Substitutions in a nanobody designed against CheW

The target is the chemotaxis protein CheW from Hyellaceae, or possibly one domain of it: MASNLSIKSGETALFYGNAKPAPPDQPSSDSTLAQQQQFLRLNISPETVALLPIKEISEVLNISTEQITPMPYMSPWIMGTHNWQGNILWLIDLGYLIGLQPLGQQVSASSYTAAILQFRFPNSNQAVGVVVNQVGNIERLNINSIQPPSLSPDNKELAKLLQGYWLKSEQELLAVLKPDALVQAISQPKN

The starting nanobody, numbered sequentially like the target, is: QVQLAESGGGLVQPGGSLRLSCSASGGFSSAILSGWYRQAPGKQRELVASILRGSPTITNYADSVKGRFTISRDNVEKRVYLEMNNLKPEDTAVYYCNAENKFDDYWGQGTQVTVSS

Predicted structure:
Amino acid sequence: MASNLSIKSGETALFYGNAKPAPPDQPSSDSTLAQQQQFLRLNISPETVALLPIKEISEVLNISTEQITPMPYMSPWIMGTHNWQGNILWLIDLGYLIGLQPLGQQVSASSYTAAILQFRFPNSNQAVGVVVNQVGNIERLNINSIQPPSLSPDNKELAKLLQGYWLKSEQELLAVLKPDALVQAISQPKN
Amino acid sequence: QVQLAESGGGLVQPGGSLRLSCSASGGFSSAILSGWYRQAPGKQRELVASILRGSPTITNYADSVKGRFTISRDNVEKRVYLEMNNLKPEDTAVYYCNAENKFDDYWGQGTQVTVSS
């Protein structure tokens, strides 16, 4: 007998997308439960915290600077590469990508955290790691509470990468990253 | 086929401890998020703890269990654990192991934890 892990309608296969909905003994047609999604906090700078949907992450990885093979003829926010499970992992300084100072100038840490996003090209053995100084806690939020981005953004480079903003509290507004925009921005050559 | 199996449940007195274990079979190796949920009679299933794949260790806990419960993951043995200390009657529930990747969730059949004097 397959356990209660067998696939049923309302419990779908390995990922549902964004939320961990209640299994079949609840009225799972309520989109409120399906709208709950878990996000990883990315601490880009003391002033800038972003959220990345956990379903778009393959894993987080602590990387020391000695583990990064530099790629000097690439865009400046490409820190280099690392061998991740037999794949070429491209390491992207997220803060630098959005117009902040390079990580090496912001902090004196000997290691960083990469959130690995996997994307495919034909014949691809490549992955992309979005690198920040450190990651924070997991946030759970209703995706319907994400507010649209500003029409006149203060940070134009960050704005290109946003799904929107989430107001966690009166004092905490978090940028919600759009994974497809990250992949597109990373894959464009600087030539 | 991926199968999740919980063990370690049982009856315990208040203040006691239990360690739940969850294992996966069928070649499961790609969960980004693993965790434990619980469901008490008449209540909705709720998150107890979750742990993200990789390092550094990133976890999340329900407020009601912080400081008493610890989730951990052994990627070599492909197991997820929940160490439950200082158990209280309100912790009584069926506990479900969960593993998630991009497209789907997997759930165990559940293990009963009963905290009663």

All structures and binding outcomes described here are computational predictions, and none comes from an assay.

The first mutant combines Arg53Phe in CDR2 with Glu100Ile in CDR3, and its computed binding is much weaker than that of the starting sequence. Arg53 forms a salt bridge with target Glu59 and a backbone hydrogen bond with target Val60, whereas Glu100 has no stable contact. The mutant cannot be placed reliably on the target. Phenylalanine cannot supply the salt bridge, a likely cost, although the two substitutions are not separated.

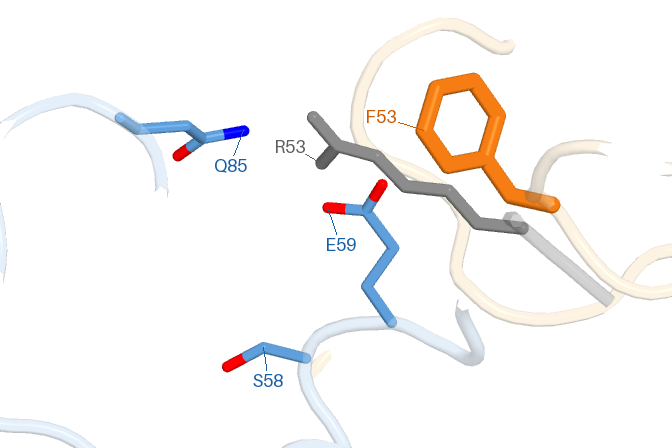
Arg53Phe near target Ser58, Glu59 and Gln85, with the old side chain in gray, the new one in orange and target residues in blue. In every panel, a dashed line is a polar contact in that particular model; the discussion ignores those that don't recur across predictions.

Asn101Ile, in CDR3, has a negative predicted effect on binding relative to the unchanged parent sequence. Asn101 lies against target Leu14 and Phe15, which might seem to invite a hydrophobic residue. The mutant has no well-defined binding mode, however, and the contacts do not explain the loss.

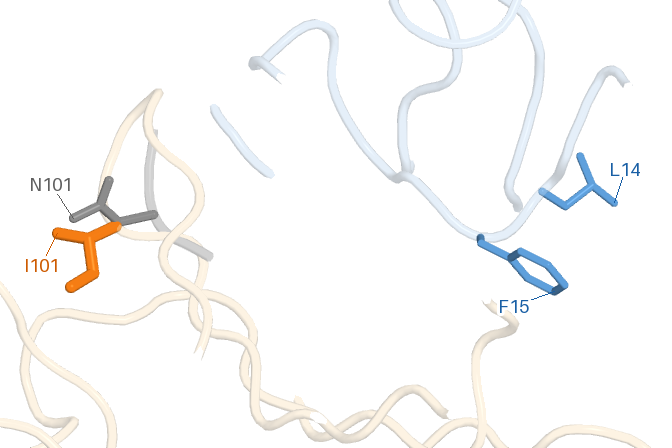
Asn101Ile with target Leu14 and Phe15.

If tested, a mutant pairing Leu33Asp in CDR1 with Asn101Met should come out far behind the parent sequence. Leu33 rests against target Gln38 and Ile54, and Asn101 against target Leu14 and Phe15. No dependable complex emerges. Placing a carboxylate beside the nonpolar target Ile54 is plausibly costly, but the methionine may also contribute.

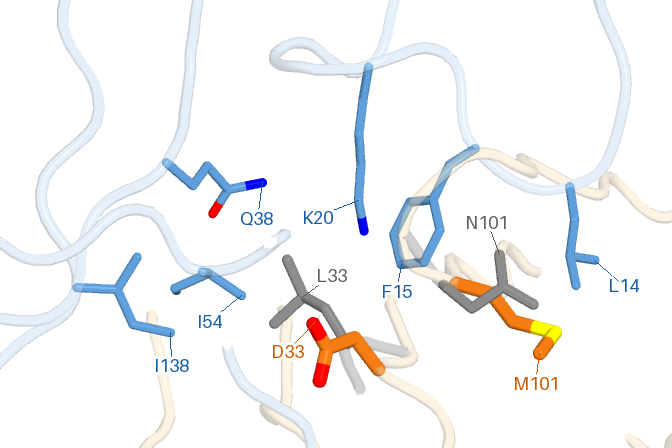
Leu33Asp and Asn101Met, overlaid on the earlier design's pose, with target Leu14, Phe15, Gln38 and Ile54.

The Leu33Trp mutant shows reduced binding in the prediction. Tryptophan keeps the position hydrophobic, yet the mutant's placement is uncertain. The space that leucine occupies next to target Gln38 and Ile54 may not suit a broad, rigid ring.

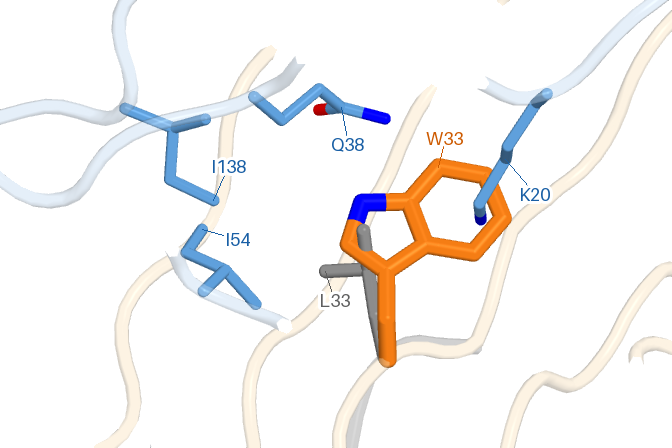
Leu33Trp, overlaid on the earlier design's pose, with target Lys20, Gln38, Ile54 and Ile138.

Together, Gly54Trp in CDR2 and Glu100Phe are expected to make the nanobody hold the target less tightly. Gly54 only grazes target Glu59 and Val60, Glu100 makes no lasting contact, and the mutant settles into no clear orientation. A bulky residue in place of glycine could distort CDR2 beside the target strand, though the effect of Phe100 is unresolved.

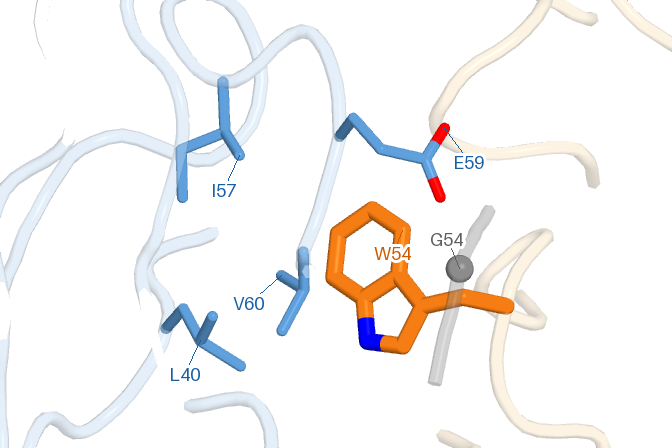
Gly54Trp with target Leu40, Ile57, Glu59 and Val60.

For Ser50Leu, in CDR2, the computation gives tighter binding. Ser50 makes only marginal contact with target Gln38 and Ile138, whereas leucine sits against Ile138. The nanobody shifts, and its framework residue Asn60 gains a hydrogen bond to the backbone of that same isoleucine. The larger nonpolar side chain probably covers hydrophobic surface that serine leaves open. This mutant becomes the parent sequence.

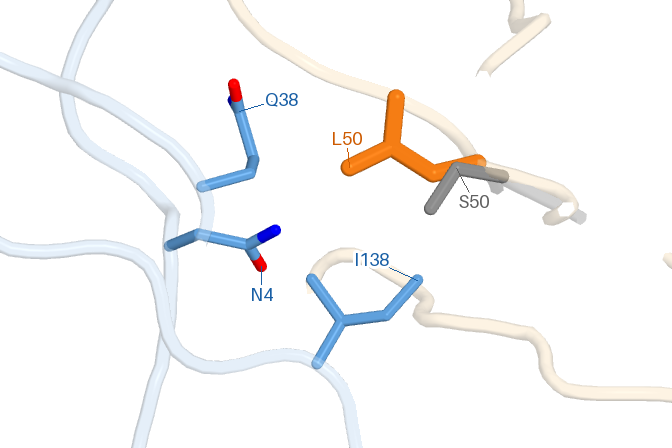
Ser50Leu with target Asn4, Gln38 and Ile138.

Ile32Lys in CDR1 with Asn98Ser in CDR3 is predicted to be unfavorable compared with the new parent sequence. Ile32 contacts target Ile54, Ile57 and Ser58. Lysine keeps both isoleucines, gives up Ser58 and hydrogen-bonds to the backbone of target Lys55, while position 98 has no stable contact in either form. In the shifted complex, binder Ile58 reaches target Val60, and binder Glu100 and Asp105 form salt bridges with target Lys55. These added contacts leave the loss unexplained.

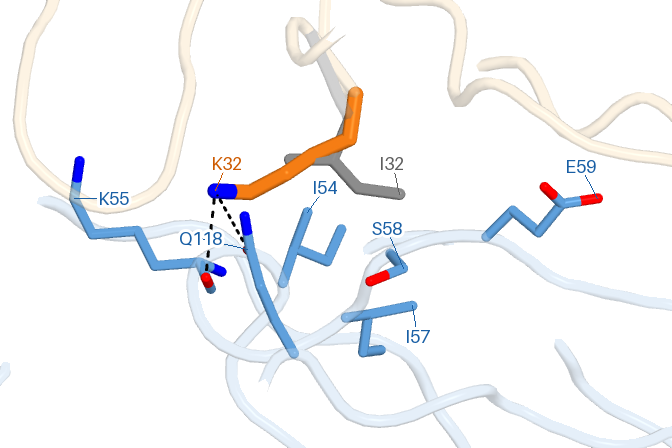
Ile32Lys with target Ile54, Lys55, Ile57, Ser58, Glu59 and Gln118.

A mutant carrying Leu33Arg and, in CDR2, Ser55Gly should fall well behind the parent sequence in a test. In the parent, the Ser55 backbone hydrogen-bonds to the backbone of target Val60, Leu61 and Asn62, and Leu33 meets target Gln38 and Ile54. The mutant yields no trustworthy arrangement. Arginine brings charge and length to a partly nonpolar site, and glycine may loosen the backbone pairing, so either could be responsible.

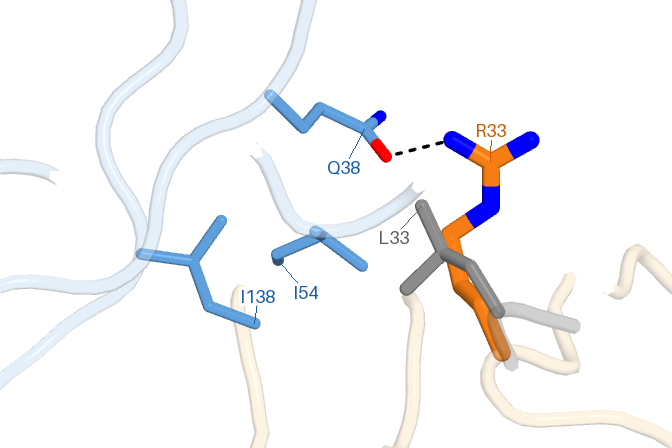
Leu33Arg with target Gln38, Ile54 and Ile138.

The mutant with Ile32Val and, in CDR2, Leu52Tyr shows greatly reduced binding in the model. Leu52 occupies a hydrophobic patch formed by target Leu40, Ile54 and Val60, while Ile32 touches target Ile54, Ile57 and Ser58. The mutant's position on the target is unresolved. Tyrosine may be too large and polar for the patch, and the shorter valine may reach less of its own site.

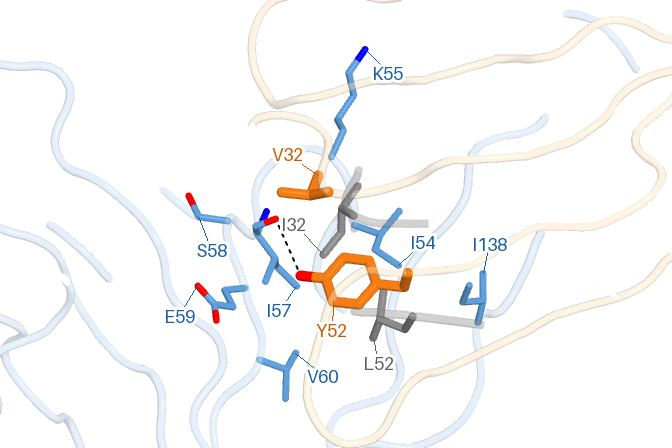
Leu52Tyr and Ile32Val with target Ile54, Ile57, Ser58 and Val60.

Pairing Ile32Val with Leu52Lys is predicted to make the nanobody stick far less tightly. The complex shifts, and Val32 only brushes the target around Ile54, Ile57 and Ser58. Lys52 contacts target Ile54 and Ile57 and hydrogen-bonds to the Ile57 backbone, but leaves target Leu40 and Val60. That bond seems poor compensation for the hydrophobic contact, although Val32 is present in both Leu52 mutants and could account for part of each loss.

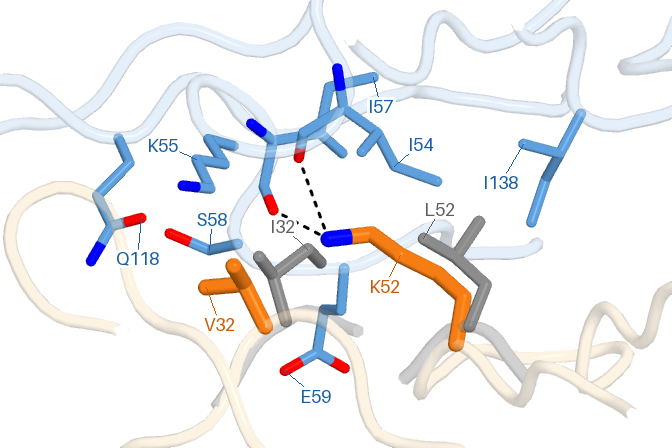
Leu52Lys and Ile32Val with target Ile54, Lys55, Ile57, Ser58 and Glu59.

Computed binding for Arg53Thr is weaker than for the parent sequence. The salt bridge to target Glu59 and the backbone hydrogen bond to target Val60 give way to glancing contacts, and the nanobody moves. This single substitution suggests that a long, positively charged side chain helps hold CDR2 against the target strand.

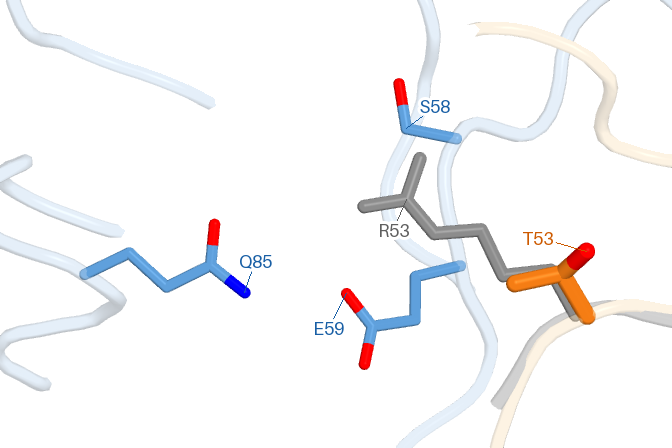
Arg53Thr with target Ser58, Glu59 and Gln85.

Glu100Pro with Asp105Asn, both in CDR3, has a strongly negative predicted effect. The original residues only skim target Gln38 and Lys20, respectively, and neither replacement keeps a stable contact. As the nanobody shifts, its Ile32 trades target Ile54 for Glu59, its Leu52 leaves target Leu40, and its Arg53 no longer lies along target Glu59. A change in CDR3 shape, perhaps from proline, may thus disturb the other loops.

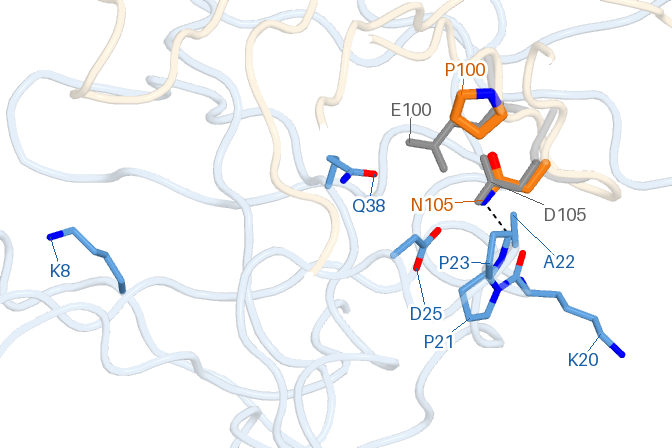
Asp105Asn and Glu100Pro with target Lys20, Pro21, Pro23, Asp25 and Gln38.

Leu33Phe, if tested, should rank far below the parent sequence. The leucine contacts with target Gln38 and Ile54 are replaced by no reliably modelled interface. As with tryptophan, hydrophobicity alone appears insufficient, and the site probably depends on the branched aliphatic shape of leucine.

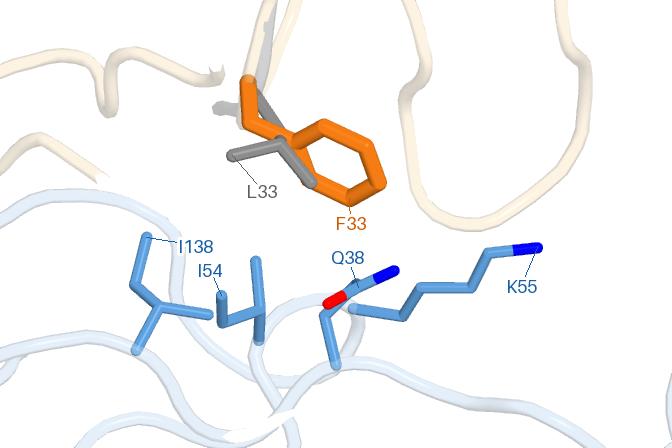
Leu33Phe with target Gln38, Ile54, Lys55 and Ile138.

The mutant combining Ile32Pro and Arg53Lys shows improved predicted binding. Lys53 preserves the salt bridge with target Glu59 and the backbone bond with target Val60. Pro32 keeps target Ile57 and Ser58 but releases Ile54, and in the adjusted complex binder Leu52 and Lys102 lose contact with target Ile54 and Gln118, respectively. The contacts do not account for the gain; proline might stiffen CDR1, but neither substitution is examined alone. Both enter the parent sequence.

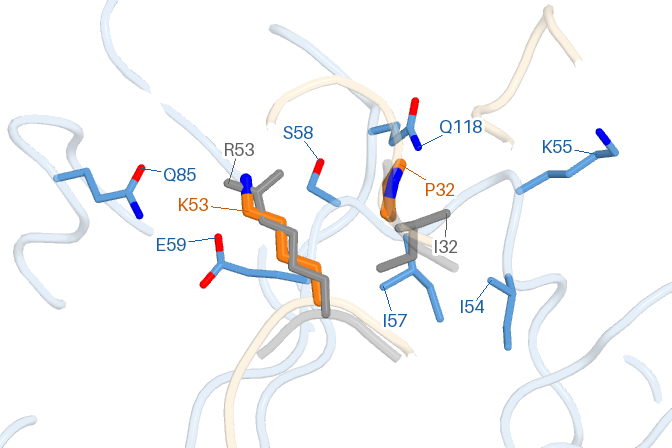
Arg53Lys and Ile32Pro with target Ile54, Ile57, Ser58, Glu59 and Gln85.

Ser55Asp with Asn101Gln is expected to loosen the nanobody's grip considerably. Asp55 loses the backbone hydrogen bonds to target Val60, Leu61 and Asn62, while position 101 remains peripheral, near target Lys55. In the shifted complex, binder Leu52 regains target Ile54 and the backbone of binder Thr59 bonds to target Asn137. These gains apparently cannot offset the broken strand pairing, which is the likeliest cause of the loss.

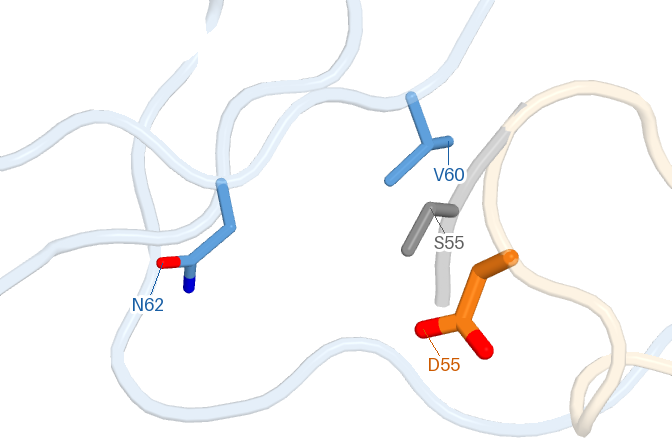
Ser55Asp with target Val60 and Asn62.

For Ser55Trp with the adjacent Pro56Glu, the computation gives much weaker binding. Trp55 leans on target Asn62 but keeps its backbone bonding only with Val60. Position 56 exchanges light contact with target Val60, Asn62 and Thr113 for light contact with Val135. Binder Leu52 regains target Ile54, while binder Ile58 loses target Val135. Added bulk or removal of the proline may pull this part of CDR2 out of alignment.

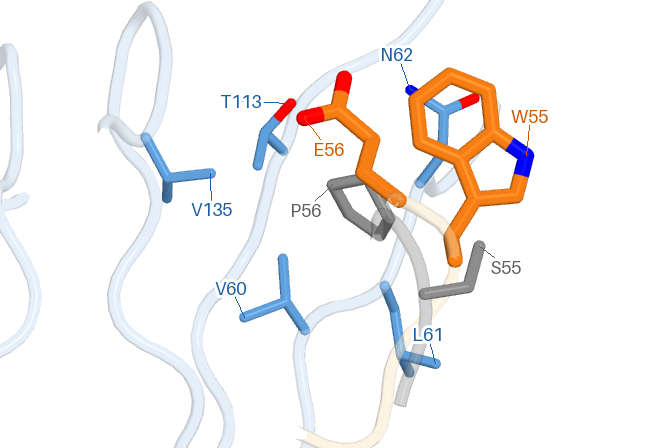
Ser55Trp and Pro56Glu with target Val60, Leu61, Asn62, Thr113 and Val135.

Ser55Ile with Ile58Val, both in CDR2, has a positive predicted effect relative to the parent sequence. Ile55 retains the backbone bonds to target Val60, Leu61 and Asn62. Val58 keeps target Leu40 and Ile138 and exchanges Val60 and Val135 for Asn137, while binder Thr59 gains a backbone hydrogen bond with target Ile138. Isoleucine favors an extended backbone, and the smaller valine may let CDR2 approach the strand carrying Ile138, but their contributions cannot be separated. Both are carried forward.

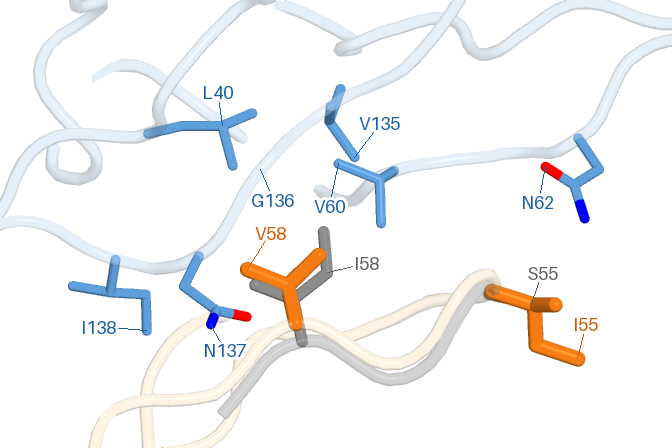
Ile58Val and Ser55Ile with target Leu40, Val60, Asn62, Val135, Asn137 and Ile138.

In a test, Lys102Ile in CDR3 should trail the parent sequence. Lys102 forms a salt bridge with target Glu56, although it also lies near the positive charge of target Arg120. Isoleucine makes only faint contact with target Lys55 and Glu56, and the nanobody shifts. The salt bridge appears to be worth more than relief from the repulsion, and lysine is retained.

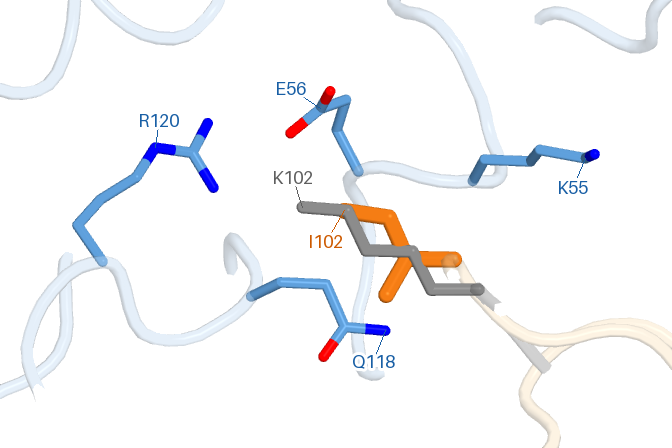
Lys102Ile with target Lys55, Glu56, Gln118 and Arg120.

The best design carries Ile32Pro, Ser50Leu, Arg53Lys, Ser55Ile and Ile58Val. It is predicted to bind far better than the starting nanobody, with a confidently modelled interface, and its sequence is: QVQLAESGGGLVQPGGSLRLSCSASGGFSSAPLSGWYRQAPGKQRELVALILKGIPTVTNYADSVKGRFTISRDNVEKRVYLEMNNLKPEDTAVYYCNAENKFDDYWGQGTQVTVSS

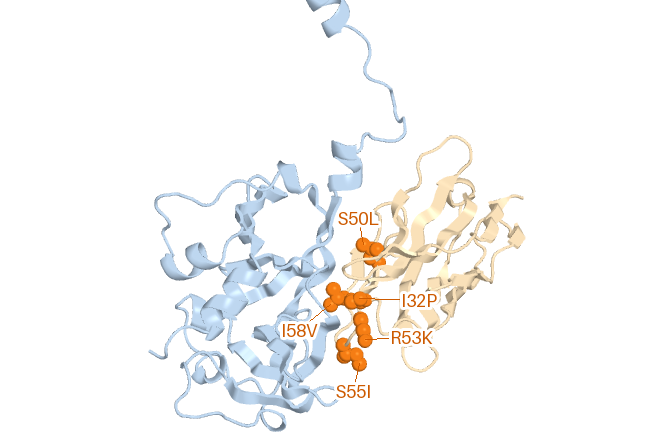
The final complex, with the target in pale blue, the nanobody in pale orange and side chains that differ from the start as orange spheres.

The predictions favor an interface carried mainly by CDR2, whose backbone pairs with the target at Val60 to Asn62, through binder positions 53 and 55, and at Ile138, through binder Thr59. Serine or isoleucine at position 55 preserves this pairing, whereas mutants containing glycine, aspartate or tryptophan there fare poorly, each alongside another substitution. Aliphatic side chains suit the surface formed by target Leu40, Ile54, Val60 and Ile138: leucine at binder positions 33, 50 and 52, and valine or isoleucine at 58. Proline at binder position 32, against target Ile57 and Ser58, is favored in combination with Lys53.

The predictions also favor lysine or arginine at binder position 53, opposite target Glu59, and lysine at 102, opposite target Glu56. They argue against removing either positive charge and against aromatic residues at position 33. Less directly, they disfavor charge at 33, tyrosine or lysine at 52, and replacing Glu100 or Asn101 in CDR3, even though these two residues make little contact in the later designs.